Substitutions in a nanobody against an Arenibacter isomerase

The target is dTDP-6-deoxy-3,4-keto-hexulose isomerase from Arenibacter.

Target sequence: MKGAFTIEGSSFVDQRGEIKFFNSFDMSKVVRFYEITPSSTDIIRAWQGHSFEKKWFYCHSGSFVINIVNITDHNSPATEVGPKRFELNADNPFILEVPGGNATGFKASLPHSKLMVFSNFTLEESAKDDIRFPIETWKATW

Starting nanobody, numbered sequentially rather than by an antibody scheme: QVQLQESGGGLVQAGGSLRLSCAASGSSISNLTAGWYRQAPGKQREFVAISNALVAYYAGSVKGRFTISRDNAKNTVYLQMNSLEPEDTAVYYCNVFRGDVEYWGQGTQVTVSA

Backbone model:
Amino acid sequence: MKGAFTIEGSSFVDQRGEIKFFNSFDMSKVVRFYEITPSSTDIIRAWQGHSFEKKWFYCHSGSFVINIVNITDHNSPATEVGPKRFELNADNPFILEVPGGNATGFKASLPHSKLMVFSNFTLEESAKDDIRFPIETWKATW
Amino acid sequence: QVQLQESGGGLVQAGGSLRLSCAASGSSISNLTAGWYRQAPGKQREFVAISNALVAYYAGSVKGRFTISRDNAKNTVYLQMNSLEPEDTAVYYCNVFRGDVEYWGQGTQVTVSA
């Protein structure tokens, strides 16, 4: 089972600027993170799947569309199941938690958008759990 | 730290066959997802084949004609291309995914004459 869900962030703004915070984000299992800056809004990255690795996505600049698909059968995935679509925007901060058993795809909706990705797996662990599917495997709205 | 080098391209007549090789150095690719993509002049790079730990997937236009395989002892991924058509003319690229990191080769030209 296990679908993606959101962890709400908040912000505090005064004359000194803005603090965005995510105190409900339990980072105790996070061991790795990286940042993606797509070269344009035409770039789609899909589909990366994991059996066990959990990832958290946070758009800290700009905007992204992220599509999530629950993988029902790695050998013959159900292609009629539509993706669940999330819009991540820096102005309305939240973190998208994606458990294992899902495939993800994303596209920036604004130029110069930046997406942070946290993971509970080291790179070596992640590489052994990586399952890729062609972009046409699931029809999604970007 | 993975470097990829494609080879095996060339000129072939329609109906012919070629086997492309993608030799990896720097690190083992034996457990990694690997794929083949191609780019014809004036067109975007398109998916051809991908092999992950469980299965292989193929673009509809090449299914039944192309086969991705690997030889872990040689740290190499192959693309066997049979029943080639002029529409298969393109630069063929291999890639390998190590988690979230992608490694790409420089490409090898395949030209299929009528």

Every structure and binding outcome described here was computed, and none was measured.

1. The first candidate carried L54T in the nanobody's CDR2. The starting design had no reliable pose, so Leu54 had no contacts to assign. The candidate was predicted to outperform it in binding the target and became the running best. A defined complex emerged, although Thr54 only grazed target Asn75. So faint a contact does not explain the gain, but a smaller, more polar side chain may have suited the loop better.

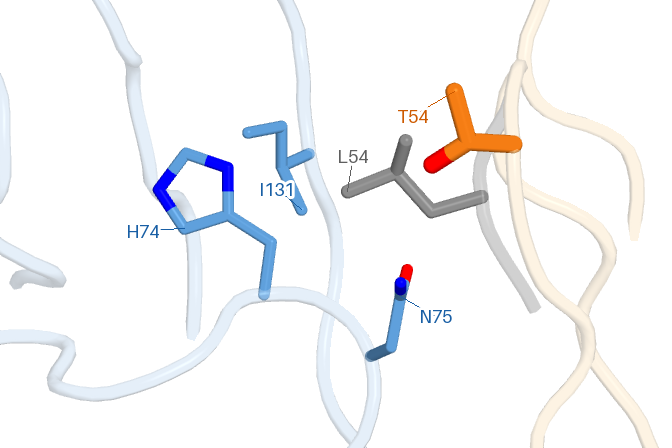
L54T near target His74, Asn75 and Ile131, with the old side chain gray, the new one orange and target residues blue. In every panel, a dashed line is a polar contact in that particular model; a bond that most other predictions lack is treated as absent in the text.

2. The next candidate combined Y57I in CDR2 with F97L in CDR3. Tyr57 had hydrogen-bonded to the backbone of target His74 and rested against Phe133 and Pro134, while Phe97 had lain against target Arg132. Given these substitutions, the model expected greatly diminished binding, and both were dropped. No dependable pose remained. Two aromatic rings had gone at once, so this candidate alone could not show which loss mattered.

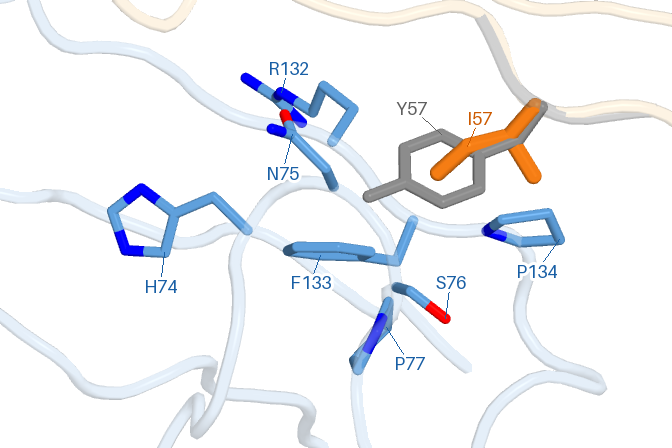
Y57I, overlaid on the earlier design's pose, near target His74, Phe133 and Pro134.

3. F97L was then tested alone, replacing the ring beside target Arg132 with a branched aliphatic group. This variant was predicted to bind far less avidly than the running best and was discarded. Again the complex could not be placed with confidence, so F97L was enough to cause such a collapse. An aromatic face can stack against arginine's flat, positively charged guanidinium group, which leucine, though similarly hydrophobic, cannot do.

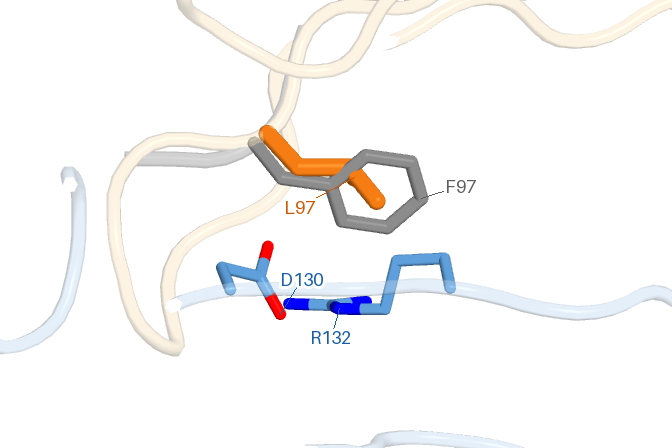
F97L beside target Asp130 and Arg132.

4. F97S put a small polar residue in place of the same ring on target Arg132. With it, the modelled binder held the target much less firmly, and Phe97 stayed. There was no settled pose to inspect. Since neither leucine nor serine could stand in, the position probably needed a broad, flat surface.

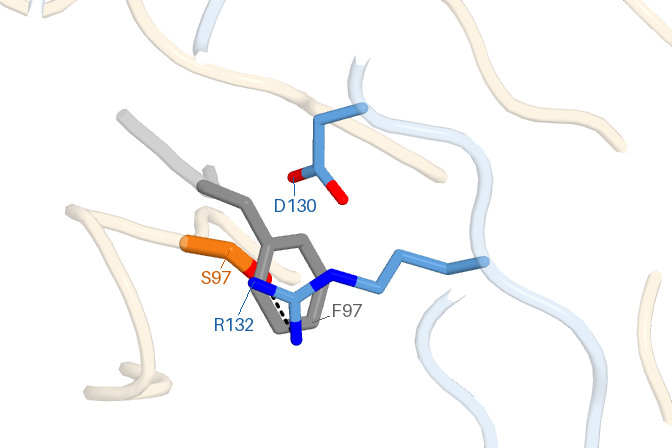
F97S beside target Asp130 and Arg132.

5. Y57T shortened the CDR2 residue that had reached target His74, Phe133 and Pro134. Carrying it, the binder was predicted to bind much like the running best, which was retained. Thr57 made no lasting contact, and a salt bridge between binder Glu102 and target Arg45 also disappeared. Both the tyrosine and that bridge therefore seemed dispensable: a residue can touch the target extensively without contributing much.

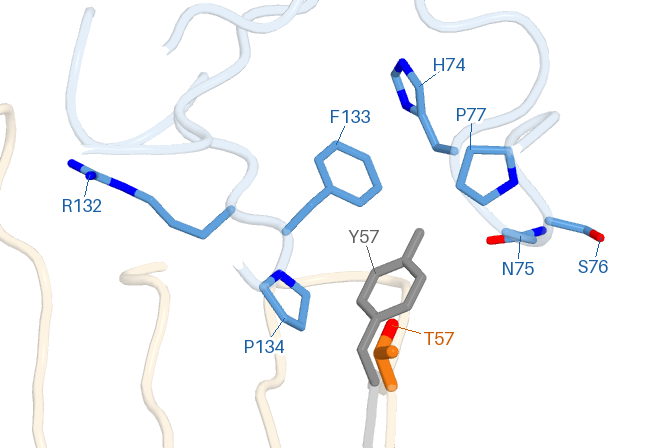
Y57T near target His74, Phe133 and Pro134.

6. This candidate paired Y57V, at that same tyrosine, with D100Y in CDR3. Asp100 had formed salt bridges with target Arg32 and Lys55, hydrogen-bonded to Tyr34 and Gln48, and leaned on Tyr34. The double mutant was expected to bind about as the running best did and was not kept. Val57 touched target Phe133, while Tyr100 hydrogen-bonded to target Arg32 and nestled against Tyr34 and Leu123. Binder Val55 gained contact with target His74, but the links from binder Gly99 to target Arg132 and binder Glu102 to target Arg45 were lost. New packing may have offset the missing charge, though the substitutions' separate effects were unknown.

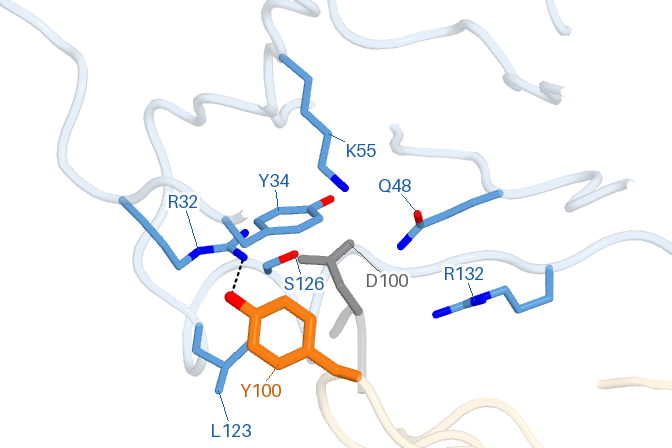
D100Y among target Arg32, Tyr34, Gln48, Lys55 and Leu123.

7. N52D in CDR2 came together with F97I. Asn52 had sat against target Ile131 and hydrogen-bonded to the backbone of Arg132, the residue that binder Phe97 covered. The candidate was predicted to underperform the running best by a wide margin and was set aside. It yielded no trustworthy pose. Losing the ring at 97 could account for this, given the earlier results, so little was learned about Asp52.

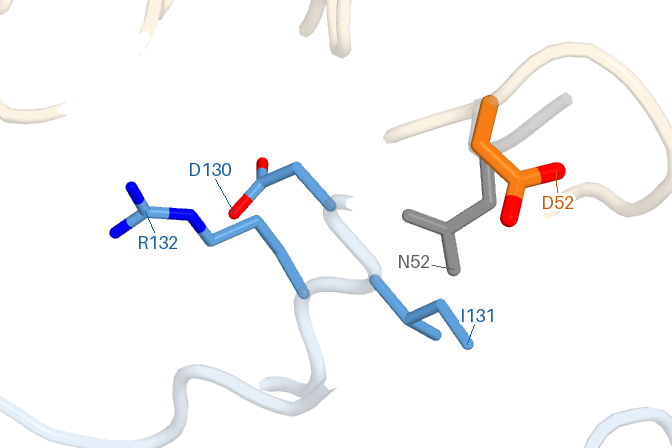
N52D, overlaid on the earlier design's pose, near target Asp130, Ile131 and Arg132.

8. D100E lengthened by one carbon the acidic side chain facing target Arg32, Tyr34, Gln48 and Lys55. Given this substitution, the model expected improved binding, and the candidate became the running best. Glu100 kept the salt bridge to target Arg32 and the packing on Tyr34, but not the other polar links. Binder Asn52 left target Ile131 and Arg132 to hydrogen-bond with the Asp130 backbone, binder Val55 met target His74, and binder Glu102 lost its salt bridge. The contacts offer no clear explanation, although the extra reach may have let the nanobody seat more comfortably.

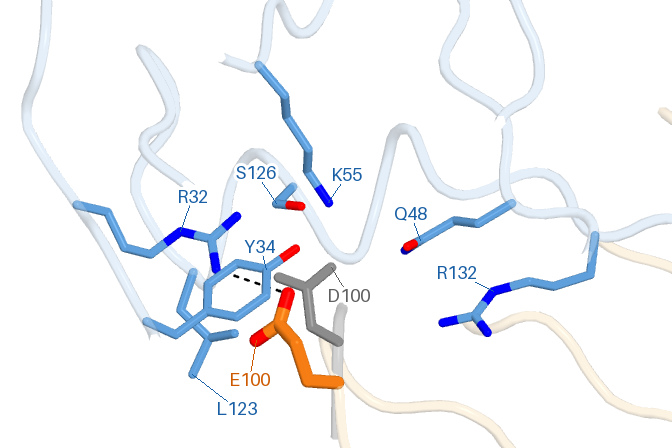
D100E among target Arg32, Tyr34, Gln48 and Lys55.

9. I50Q and V55N made two hydrophobic CDR2 positions polar. Ile50 had rested on target Arg132, and Val55 on target His74. The variant was predicted to bind less avidly than the running best, and neither substitution was kept. Gln50 stayed against Arg132 and added a hydrogen bond to its backbone, but Asn55 scarcely reached His74, and binder Tyr57 slipped off target Pro134. Burying a polar group means stripping away its water, a cost the new bond may not have repaid. Neither substitution could be blamed individually.

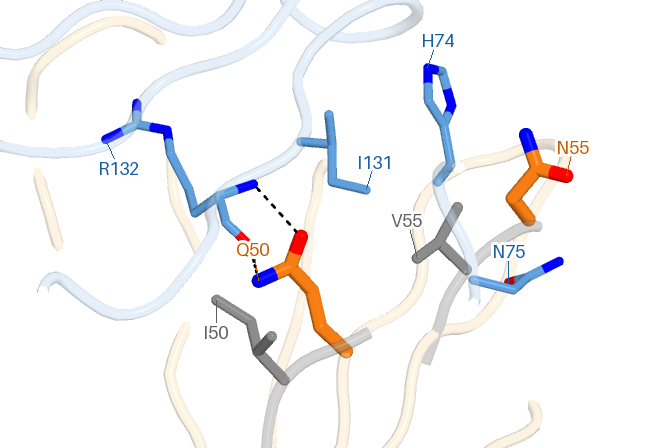
I50Q and V55N near target His74, Asn75, Ile131 and Arg132.

10. E100L removed the carboxylate that had paired with target Arg32, from a side chain that also lay against Tyr34. With it, the modelled binder held the target far less firmly, so Glu100 remained. No credible pose was found. Leucine offers nothing to this basic, polar patch. Tyrosine had been tolerated here alongside Y57V, so the likely requirement was a group able to hydrogen-bond, with negative charge helpful but not essential.

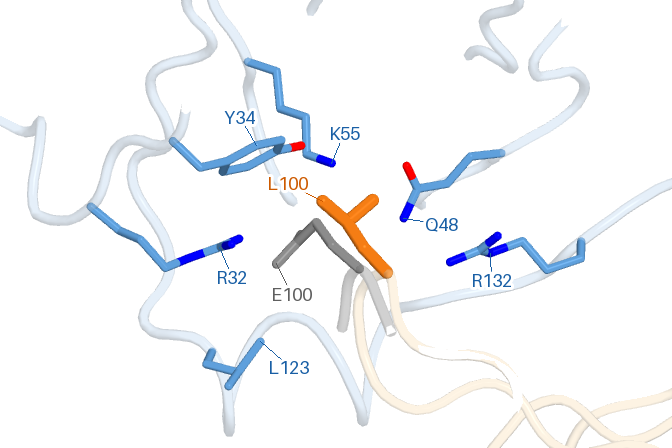
E100L among target Arg32, Tyr34, Gln48 and Lys55.

11. The next candidate joined N31D in CDR1 to F97W. Asn31 had only brushed target Ala127 and Lys128, and Phe97 still lay on target Arg132. Carrying both, the binder was predicted to bind better and became the running best. Asp31 packed against Lys128 and formed a salt bridge with it, while Trp97 took over the contact with Arg132. The new charge pair and the larger ring were both plausible contributors, but neither was tested alone.

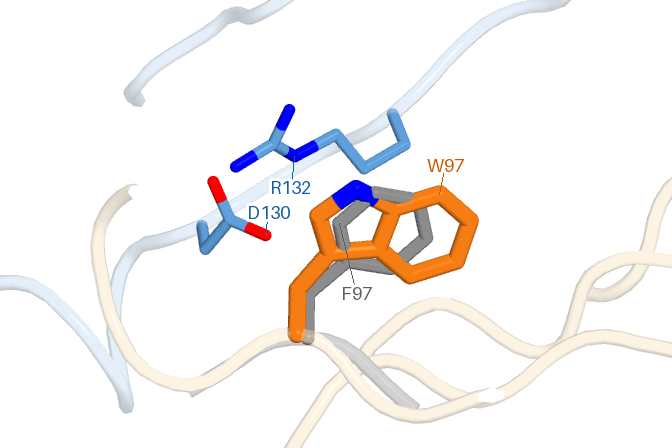
F97W beside target Asp130 and Arg132.

12. T33S in CDR1 was combined with V55N. Thr33 had hydrogen-bonded to both the backbone and side chain of target Asp130 and touched Arg132; Val55 had rested against target His74 and Asn75. The mutant was expected to bind more avidly than the running best and replaced it. Ser33 kept the backbone bond and the Arg132 contact but lost the side-chain bond, and Asn55 merely skimmed its two neighbours. These thinner contacts do not explain the gain. V55N had now appeared in both a loss and a gain, leaving its own effect unresolved.

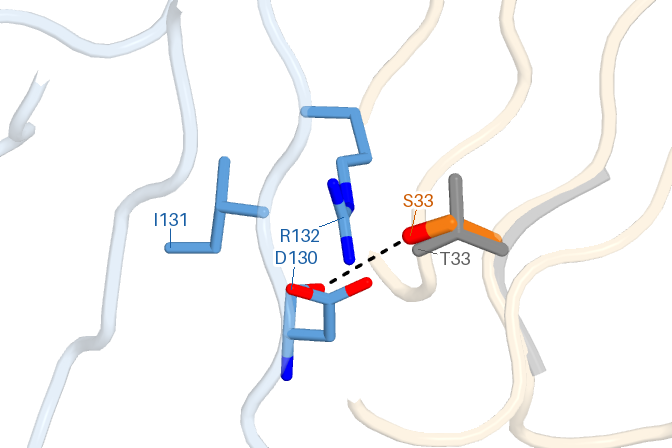
T33S beside target Asp130, Ile131 and Arg132.

13. Y57V was tried with V101F in CDR3. Tyr57 had been hydrogen-bonded to the backbone of target His74 and packed against His74, Pro77 and Phe133, whereas Val101 had no persistent partner. This candidate was predicted to outperform the running best by a large margin, and both substitutions were carried forward. Val57 settled against target Phe133 and Pro134, and Phe101 reached target Leu123. Binder Asn55 now touched target His74 and bonded to its backbone, while binder Ile50 lost contact with target Pro134. Phe101 plausibly added hydrophobic burial, and the smaller Val57 may have let CDR2 draw closer, but the credit belongs to the pair.

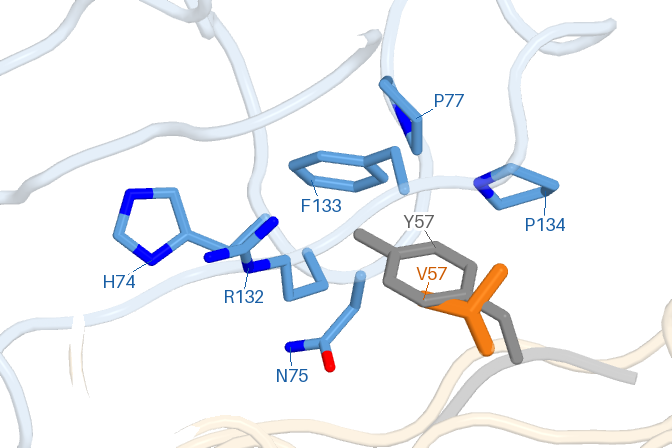
Y57V near target His74, Pro77, Phe133 and Pro134.

14. R98G and G99R swapped adjacent CDR3 residues. Arg98 had made only glancing contact with target Leu123 and Ala127, while the Gly99 backbone had hydrogen-bonded to target Arg132. Given the swap, the model expected sharply diminished binding, and it was rejected. The nanobody no longer had a well-defined pose. Glycine permits backbone angles that other residues resist, so moving it may have reshaped the loop; Arg99 might also have been repelled by nearby target arginines.

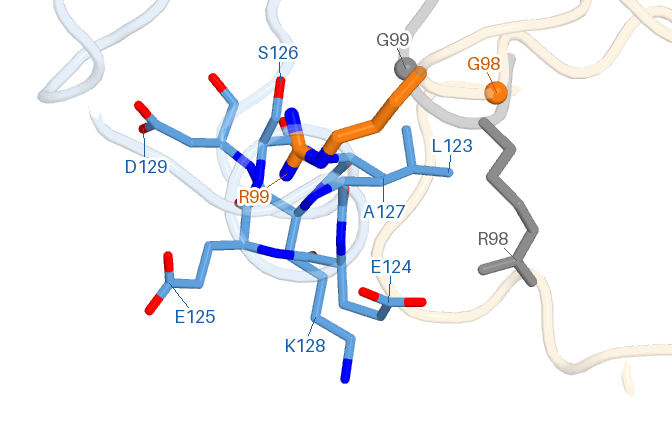
R98G and G99R, overlaid on the earlier design's pose, near target Leu123, Ala127 and Lys128.

15. D31Q and W97E altered the residues then lying against target Lys128 and Arg132, respectively. The variant was expected to bind far less avidly than the running best and was not kept. Gln31 still touched Lys128, and Glu97 both contacted Arg132 and formed a salt bridge with it. However, binder Ser33 lost its hold on target Asp130 and Arg132, and binder Ile50 parted from target Phe133. D31Q may have contributed, but the result fitted the idea that a ring at 97 supports its neighbours in a way a charge pair cannot.

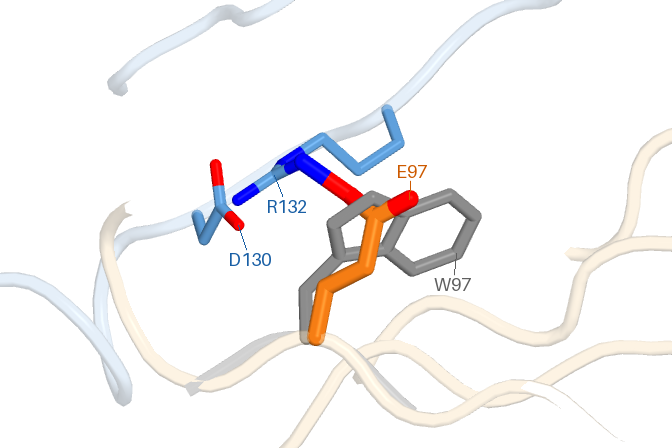
W97E beside target Asp130 and Arg132.

The best design overall was candidate 13, carrying N31D, T33S, L54T, V55N, Y57V, F97W, D100E and V101F. It had a confidently modelled interface and was predicted to bind far better than the start.

Final sequence: QVQLQESGGGLVQAGGSLRLSCAASGSSISDLSAGWYRQAPGKQREFVAISNATNAVYAGSVKGRFTISRDNAKNTVYLQMNSLEPEDTAVYYCNVWRGEFEYWGQGTQVTVSA

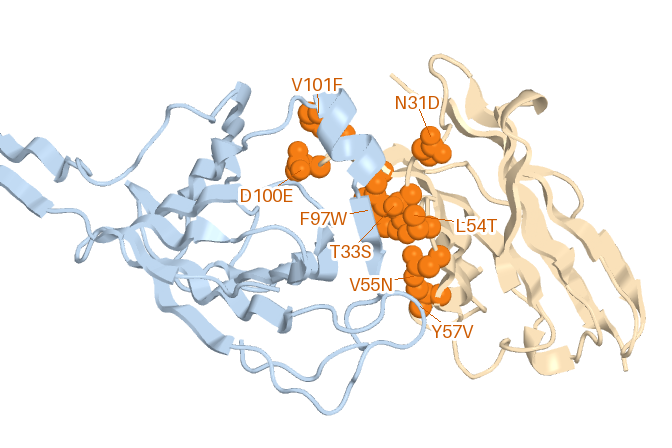
The final complex, with the target pale blue, the binder pale orange and side chains that differ from the start as orange spheres.

The predictions favor a binder built around target Arg132 and its neighbours from Asp130 to Pro134. That arginine is best met by an aromatic ring at binder position 97, supported by Ile50, Ser33 and the Gly99 backbone. Binder Ser33 and Asn52 hydrogen-bond to the target backbone along this stretch, while binder Phe47, Ile50 and Val57 supply hydrophobic cover for target Phe133 and Pro134. Position 57 does not need to be large.

At binder position 100, the predictions favor glutamate, which in the final model engaged target Arg32, Lys55, Tyr34 and Gln48. Around the edges, they favor binder Phe101 against target Leu123, Asp31 beside target Lys128 and Asn55 at target His74, though each arrived with another substitution. They argue against a nonaromatic residue at 97, leucine at 100, swapping Arg98 and Gly99 and, less certainly, a polar residue at 50.